The target is a bacterial NADPH-dependent F420 reductase.

Target sequence: MQSWLPEARVVKTLNQVGAEIMADTSGFPVPPVQFMASNDDKAKQVVAALLTDLGFDPLDAGDLTKARLLEPFALTWINQALMQGKGRDWAFGAMSRAGQ

Starting nanobody, numbered sequentially along the chain: QVQLQESGGGLVQAGGSLRLSCAASGTLDNILILGWYRQAPGKERELVAGITSLGRTLYADSVKSRFTISRDNAKNTVYLQMNSLKPEDTAVYYCAAINRYTYLVAYWGQGTQVTVSS

Computed backbone of the complex, before any changes:
């Protein structure tokens, strides 16, 4: 899969949810968050549109150096789901304060 | 494709130590974690230790401070040092590769038996 991407259009996204939520995002009060990191802003726009269509909240984390920040975030989900008993049927959401 | 080959299991007395190895071959680009699950008789497989390519580790509470996972990126090999073994650690230990996009195990090793006698 990854070998089919053009070199100039690499977008790294670290999933913050398990495969069950990737398949079905319905039932969440807010869309689950998905961070993206890439040096290619046009590719991030394409990935953001795809994530939005799948029911996620795409968040632009910046360039590829930010992938090191997303790794421990992914490990936090895995710890809660697999080791702390929360299971796989949950996701992080980004909630902004209302008042617009 | 990724292939995982475990070694190092066996029979040991309580309080003893074993070191498991898992050699990974193939492309690891989509793998977040190389790690170890275990399955005791009558129980589900549980993740006991994992490590990323950058060296970040996770441990189940039941094995913390007794087990240490490490990774040799040049050899694509992970190790599980198991100290102060207890009869409760008796299980088949599986090397596993967790996909970075699904958080499912994409590849399993064939497993190695660890038996801790009291």
């Amino acid at each position: 899969m990854q070998s089919w991407l053009p070199e100039a259009r690499v977008v790294k996204t670290l999933n913050q949810v398990g495969a069950e939520i990737m398949a079905d995002t319905s039932g969440f009060p807010v869309p689950p968050v998905q961070f993206m990191a890439s040096n290619d802003d046009k590719a991030k726009q394409v990935v953001a549109a795809l994530l939005t269509d799948l029911g996620f909240d795409p968040l632009d984390a910046g360039d590829l150096t930010k992938a090191r920040l997303l790794e421990p975030f992914a490990l936090t989900w895995i710890n809660q789901a697999l080791m702390q008993g929360k299971g796989r049927d949950w996701a992080f959401g980004a909630m902004s304060r209302a008042g617009q | 494709q990724v292939q995982l080959q475990e070694s190092g299991g066996g029979l040991v007395q309580a309080g003893g130590s074993l070191r498991l190895s898992c050699a990974a071959s193939g492309t690891l680009d989509n793998i977040l974690i190389l790690g170890w699950y275990r399955q005791a008789p009558g129980k589900e497989r549980e993740l006991v230790a994992g490590i990323t390519s950058l060296g970040r580790t996770l441990y189940a509470d039941s094995v913390k401070s007794r087990f240490t996972i490490s990774r040799d990126n040049a050899k694509n090999t992970v190790y599980l040092q198991m100290n102060s073994l207890k009869p409760e650690d008796t299980a088949v230990y599986y090397c596993a590769a967790i996909n970075r996009y699904t958080y499912l195990v994409a590849y399993w090793g064939q497993g190695t038996q660890v038996t801790v006698s009291s």

All structures and binding effects described here are predicted by computation, and none is measured.

## Step 1: L58E

Binder L58, in CDR2, rests against target L75 and M83. With glutamate in its place, predicted binding is weaker, and the starting design remains the reference. E58 hydrogen-bonds to target N79 and keeps M83 but leaves L75. The new bond probably does not repay the cost of placing a charge against a largely nonpolar helical surface.

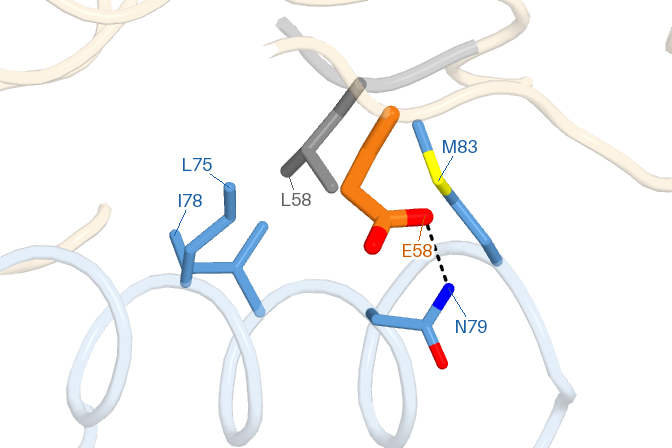
L58E beside target L75, I78, N79 and M83, with the old side chain gray, the new one orange and target residues blue. Throughout, dashed lines are the polar contacts of just the one model drawn; some don't hold up in repeat predictions, and the text doesn't count them.

## Step 2: N30T and T52Y

Binder N30 in CDR1 has no stable target contact, while T52 in CDR2 hydrogen-bonds to target E71 and touches L75. The double change underperforms the reference in silico by a wide margin and is dropped. The variant cannot be placed reliably on the target. Tyrosine may be too bulky at position 52, but its effect is not separated from that of N30T.

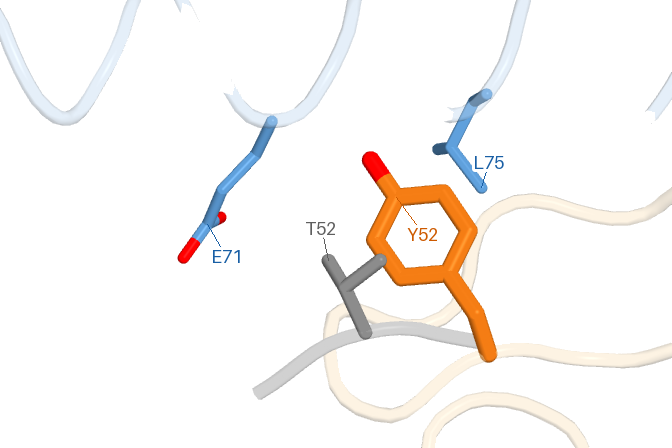
T52Y with target E71 and L75.

## Step 3: R100A and Y103R

In binder CDR3, R100 only grazes target L14 and N15. Binder Y103 lies between the target's N15–G18 loop and helical A74, W77 and I78, hydrogen-bonding to the backbone of N15 and Q16. Predicted binding is essentially unchanged, and neither change is kept. A100 stays marginal, while R103 retains the N15 backbone bond and the helix contacts, suggesting that another side chain with a hydrogen-bond donor can serve here.

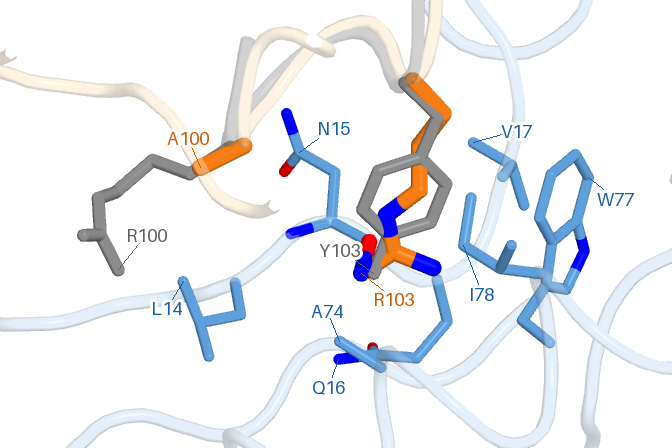
Y103R and R100A with target L14 to V17, A74, W77 and I78.

## Step 4: L32I and Y101S

Binder L32 in CDR1 touches target L75, and Y101 in CDR3 bonds through its backbone to target N15. The variant performs about as well as the reference in silico and is not adopted. I32 reaches target I78 as well as L75, and S101 keeps the backbone bond. In this setting, the ring at position 101 appears to contribute little.

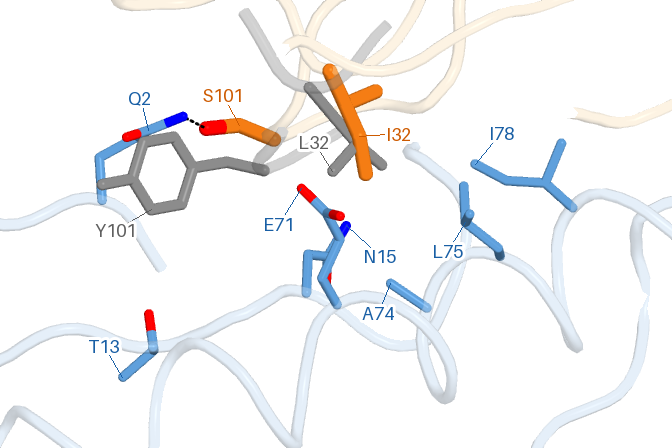
Y101S and L32I near target T13, N15, E71, A74, L75 and I78.

## Step 5: L54Y and T102W

Binder L54 in CDR2 lies against target E71. In CDR3, T102 touches target A19 and uses its backbone to hydrogen-bond with the A19 backbone and R88. With aromatic residues at both positions, the design is a far poorer predicted binder and is discarded. No dependable bound arrangement emerges. Tryptophan might crowd the close backbone pairing, although either change could be responsible.

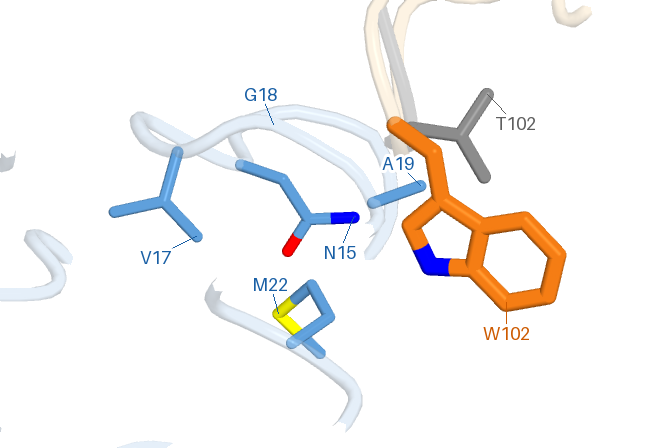
T102W with target N15, V17, G18, A19 and M22.

## Step 6: I33V and Y103H

Both changes shrink a binder side chain: I33 in CDR1 contacts target L75 and I78, and Y103 sits between the target's N15 loop and W77 helix. The modelled interaction gets stronger, and this variant becomes the reference.

V33 only brushes its partners. H103 keeps the bond to the target's N15 backbone and contacts Q16, V17, W77 and I78, while binder Y101 trades its N15 bond for contact with target L14. Histidine may offer a more compact fit with similar polar chemistry, but the gain belongs to the pair.

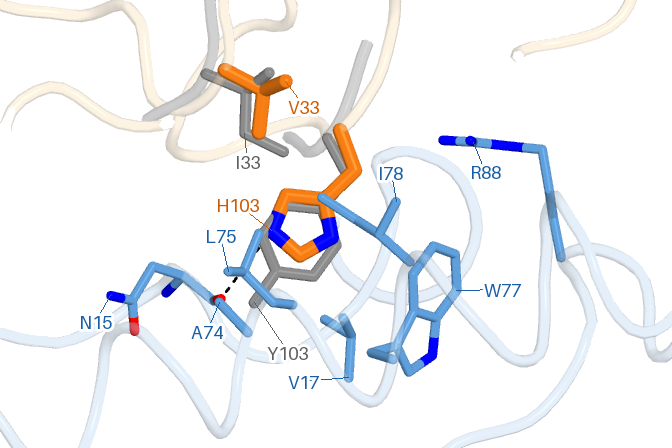
Y103H and I33V with target N15, V17, A74, L75, W77, I78 and R88.

## Step 7: R100E

This change reverses the charge of binder R100, which makes only slight contact with target N15. Predicted binding is much stronger, and E100 is carried forward. The glutamate forms a salt bridge with target K12 and a hydrogen bond with N15. Nearby, binder Y101 gains contact with target N15, and binder H103 with target G18. The likely reason is that an acid complements K12, which arginine would tend to repel.

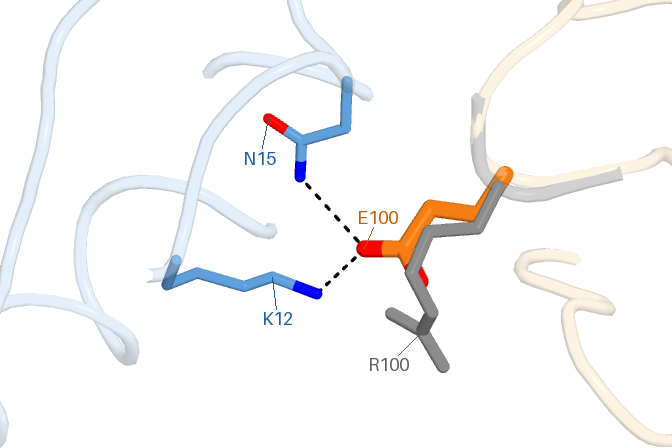
R100E with target K12 and N15.

## Step 8: V33G

Glycine removes the side chain of binder V33, which lightly touches target L75 and I78. The variant underperforms badly in silico, so valine stays. G33 has no lasting target contact. Despite some new contacts elsewhere, binder L32 and L47 lose target L75 and L82, respectively, and binder R56 loses its salt bridge to target E71. Valine may therefore support the shape of the binding surface more than its direct contacts suggest.

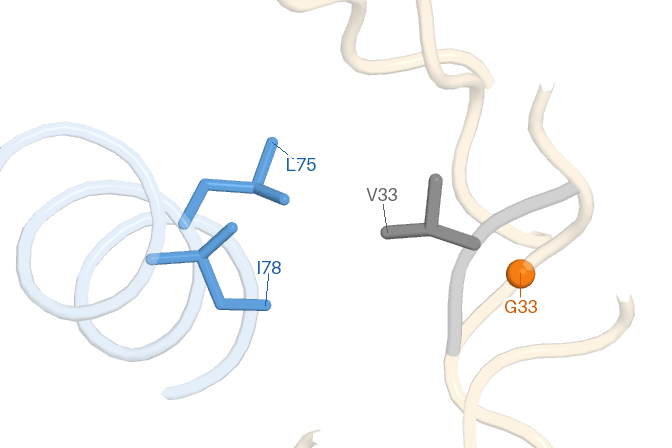
V33G with target L75 and I78.

## Step 9: E100D

Binder E100, which pairs with target K12 and hydrogen-bonds to N15, is shortened by one carbon. The result is a poorer predicted binder, and the reference keeps glutamate. D100 makes the same contacts, but binder H103 loses a hydrogen bond to the backbone of target V17. The shorter acid may have to pull CDR3 out of position to reach its partners.

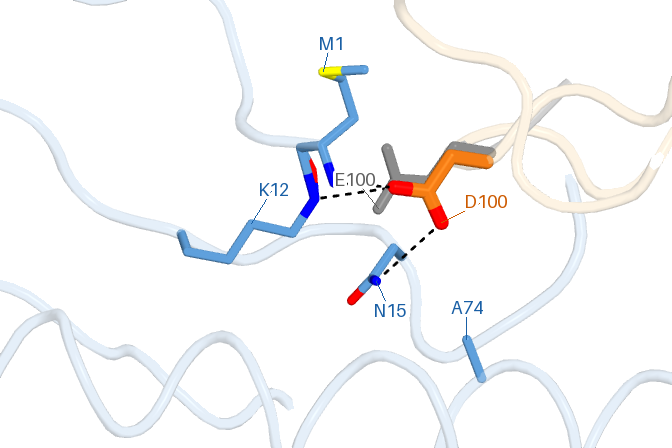
E100D with target M1, K12, N15 and A74.

## Step 10: L54N and Y101D

Binder L54 contacts target E71, and Y101 now lies against target L14 and N15. When both are replaced, the modelled interaction gets much weaker, and the reference stands. N54 adds a hydrogen bond to E71, but D101 scarcely reaches the target, and binder H103 loses target V17 and G18. Loss of the tyrosine plausibly loosens CDR3, though this step does not isolate it.

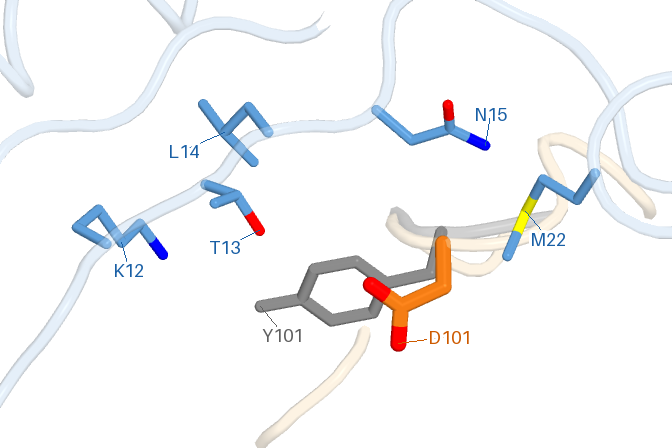
Y101D with target K12, T13, L14, N15 and M22.

## Step 11: R56E and L58K

In binder CDR2, R56 forms a salt bridge with target E71 and touches P72 and L75, while L58 meets target N79 and M83. Predicted binding is weaker with these changes, and both are dropped. E56 keeps only P72, whereas K58 spans L75, N79 and M83. An acid near E71 and a lysine on a mostly nonpolar patch could each be unfavorable.

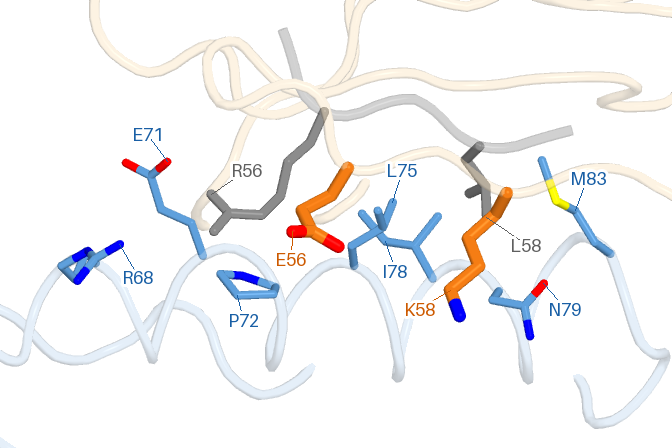
L58K and R56E near target E71, P72, L75, N79 and M83.

## Step 12: S53R and L58I

Binder S53 in CDR2 makes no consistent target contact, and L58 sits on target N79 and M83. This pair underperforms the reference in silico and is not retained. R53 comes close to the positive charge of target K12, I58 contacts target L75 and M83, and binder R56 loses its E71 salt bridge and L75 contact. Repulsion from K12 is a plausible but unisolated cause.

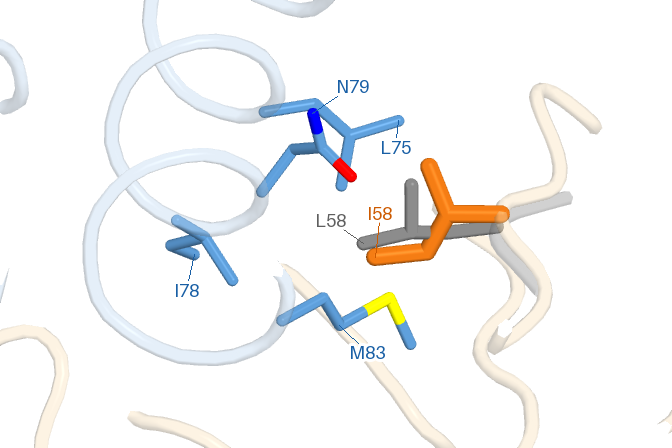
L58I with target L75, I78, N79 and M83.

## Step 13: L54D and L58I

L58I is now paired with a change at binder L54, which touches target E71. Binder L58 again starts on target N79 and M83. The variant is a better predicted binder and becomes the reference.

I58 covers target L75 along with N79 and M83. D54 has no stable contact, and the salt bridge from binder R56 to target E71 disappears, so that bridge seems dispensable. Broader nonpolar contact may explain the gain, but neither change is tested alone, and step 12 shows that I58 does not guarantee one.

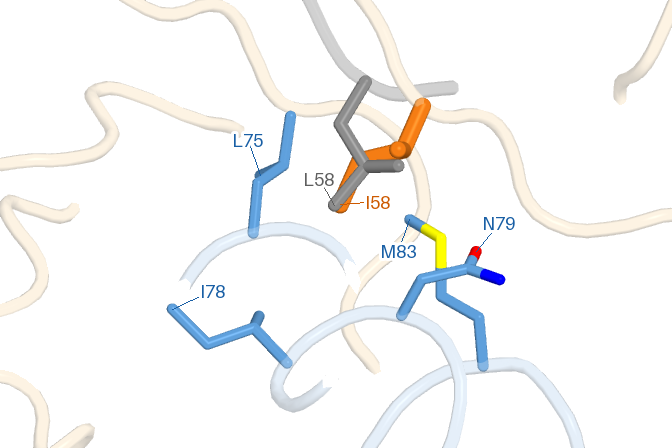
L58I beside target L75, I78, N79 and M83.

## Step 14: R56Y and H103L

Binder R56 rests on target P72 and L75. Binder H103 bonds to the target's N15 backbone and contacts Q16 to G18, W77 and I78. Predicted binding becomes far weaker, so neither change is kept.

Y56 hydrogen-bonds to target R68 but leaves L75. L103 retains V17, W77 and I78 without the N15 bond, and binder E100 also loses its bond to N15. Unlike tyrosine, arginine and histidine, leucine has no side-chain donor, which may account for part of the loss.

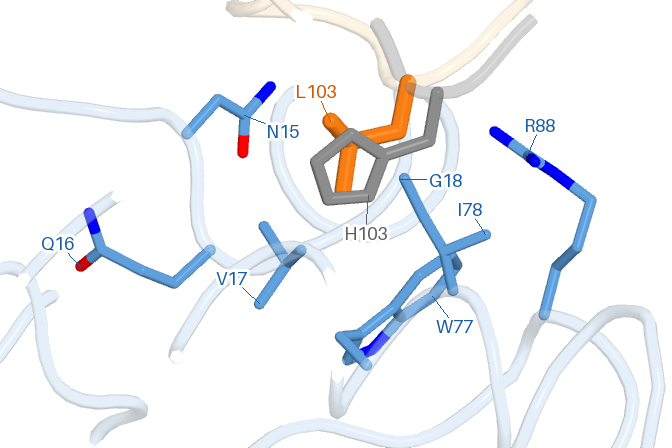
H103L with target N15 to G18, W77, I78 and R88.

## Step 15: Y101E

In the current reference, binder Y101 hydrogen-bonds to target K12 and lies against L14 and N15. Glutamate makes the modelled interaction much weaker and is rejected. E101 makes only a backbone hydrogen bond to N15, with no salt bridge to K12. This single change suggests that the tyrosine has become important since step 4, when only its backbone was engaged.

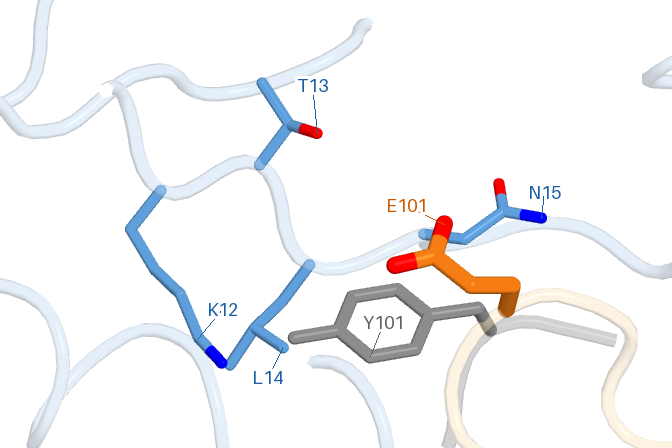
Y101E with target K12, T13, L14 and N15.

## Step 16: G50P and L104Y

Binder G50 in CDR2 just reaches target M83, and L104 in CDR3 leans on target R88. The variant is a much poorer predicted binder, leaving the reference in place.

P50 contacts target L75 and M83, and Y104 hydrogen-bonds to target E20 and R88. However, binder T52 loses target L75, and binder H103 loses target Q16. Proline may distort the start of CDR2, or tyrosine may displace CDR3, at a cost exceeding the value of the added contacts.

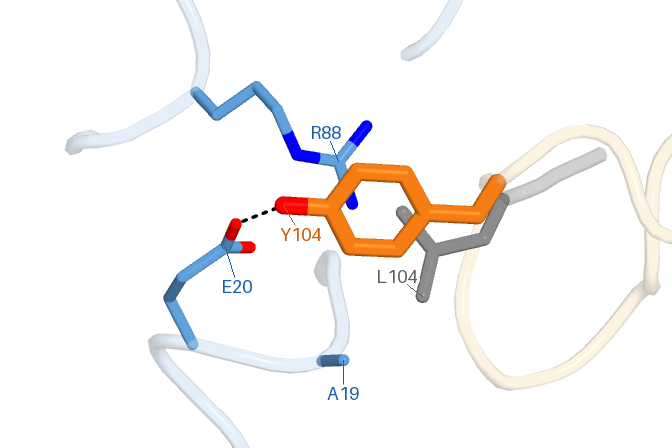
L104Y with target A19, E20 and R88.

## Step 17: Y59W and L104F

Binder Y59 in CDR2 skims target M83, while L104 contacts target R88. With both enlarged, the design underperforms in silico and is set aside. W59 remains peripheral, and F104 extends over target A19, E20 and R88. These contacts do not explain the decline, although an aromatic residue at position 104 is common to this step and the previous one.

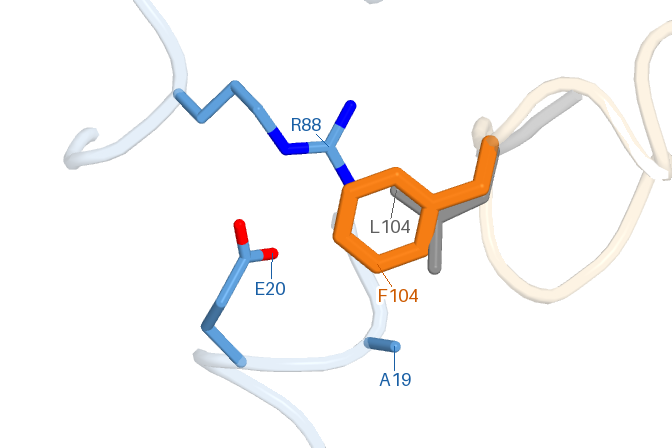
L104F with target A19, E20 and R88.

## Step 18: Y101K

Lysine replaces binder Y101, the partner of target K12, L14 and N15. Predicted binding is far weaker, and tyrosine stays. K101 bonds to the backbone of target T13 and touches L14 but loses K12 and N15. Since either charge fares poorly here, losing the tyrosine's fit is a likelier shared cause than the sign of the charge.

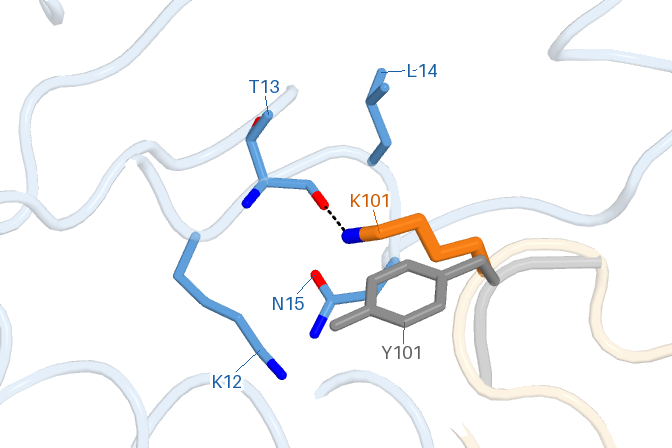
Y101K with target K12, T13, L14 and N15.

## Final design and target preferences

The best design comes from step 13 and carries I33V, L54D, L58I, R100E and Y103H. It far outperforms the starting nanobody in silico, and its interface is predicted with confidence.

Final sequence: QVQLQESGGGLVQAGGSLRLSCAASGTLDNILVLGWYRQAPGKERELVAGITSDGRTIYADSVKSRFTISRDNAKNTVYLQMNSLKPEDTAVYYCAAINEYTHLVAYWGQGTQVTVSS

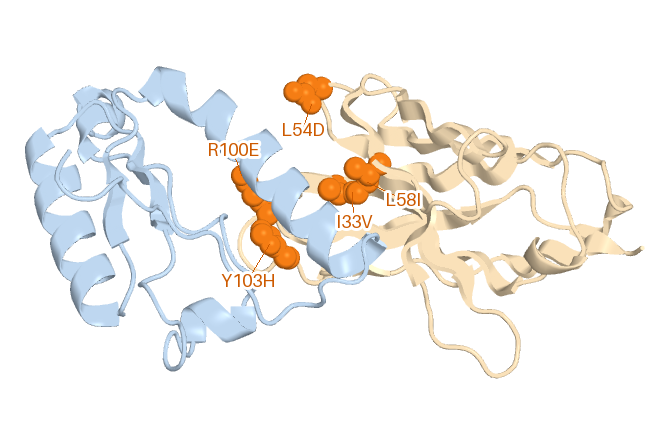
The final complex, with the target pale blue, the binder pale orange and side chains that differ from the start as orange spheres.

The predictions favor a CDR3 fitted to the target's K12–A19 stretch. The clearest preference is glutamate at binder position 100, which pairs with target K12 and outperforms both aspartate and arginine in silico. With E100 present, position 101 favors tyrosine over charged residues. Binder T102 supplies backbone bonds to target A19 and R88. Position 103 appears to need a side chain, such as histidine, that donates a hydrogen bond to the target's N15 backbone while resting against W77 and I78.

On the target's helical face around L75 and M83, the predictions favor nonpolar contact from binder I58 and framework L47, with valine rather than glycine at position 33. They argue against a charge at binder position 58. Less certainly, because these changes come in pairs, they also disfavor large aromatics at 52, 102 and 104, proline at 50, arginine at 53 and an acid at 56.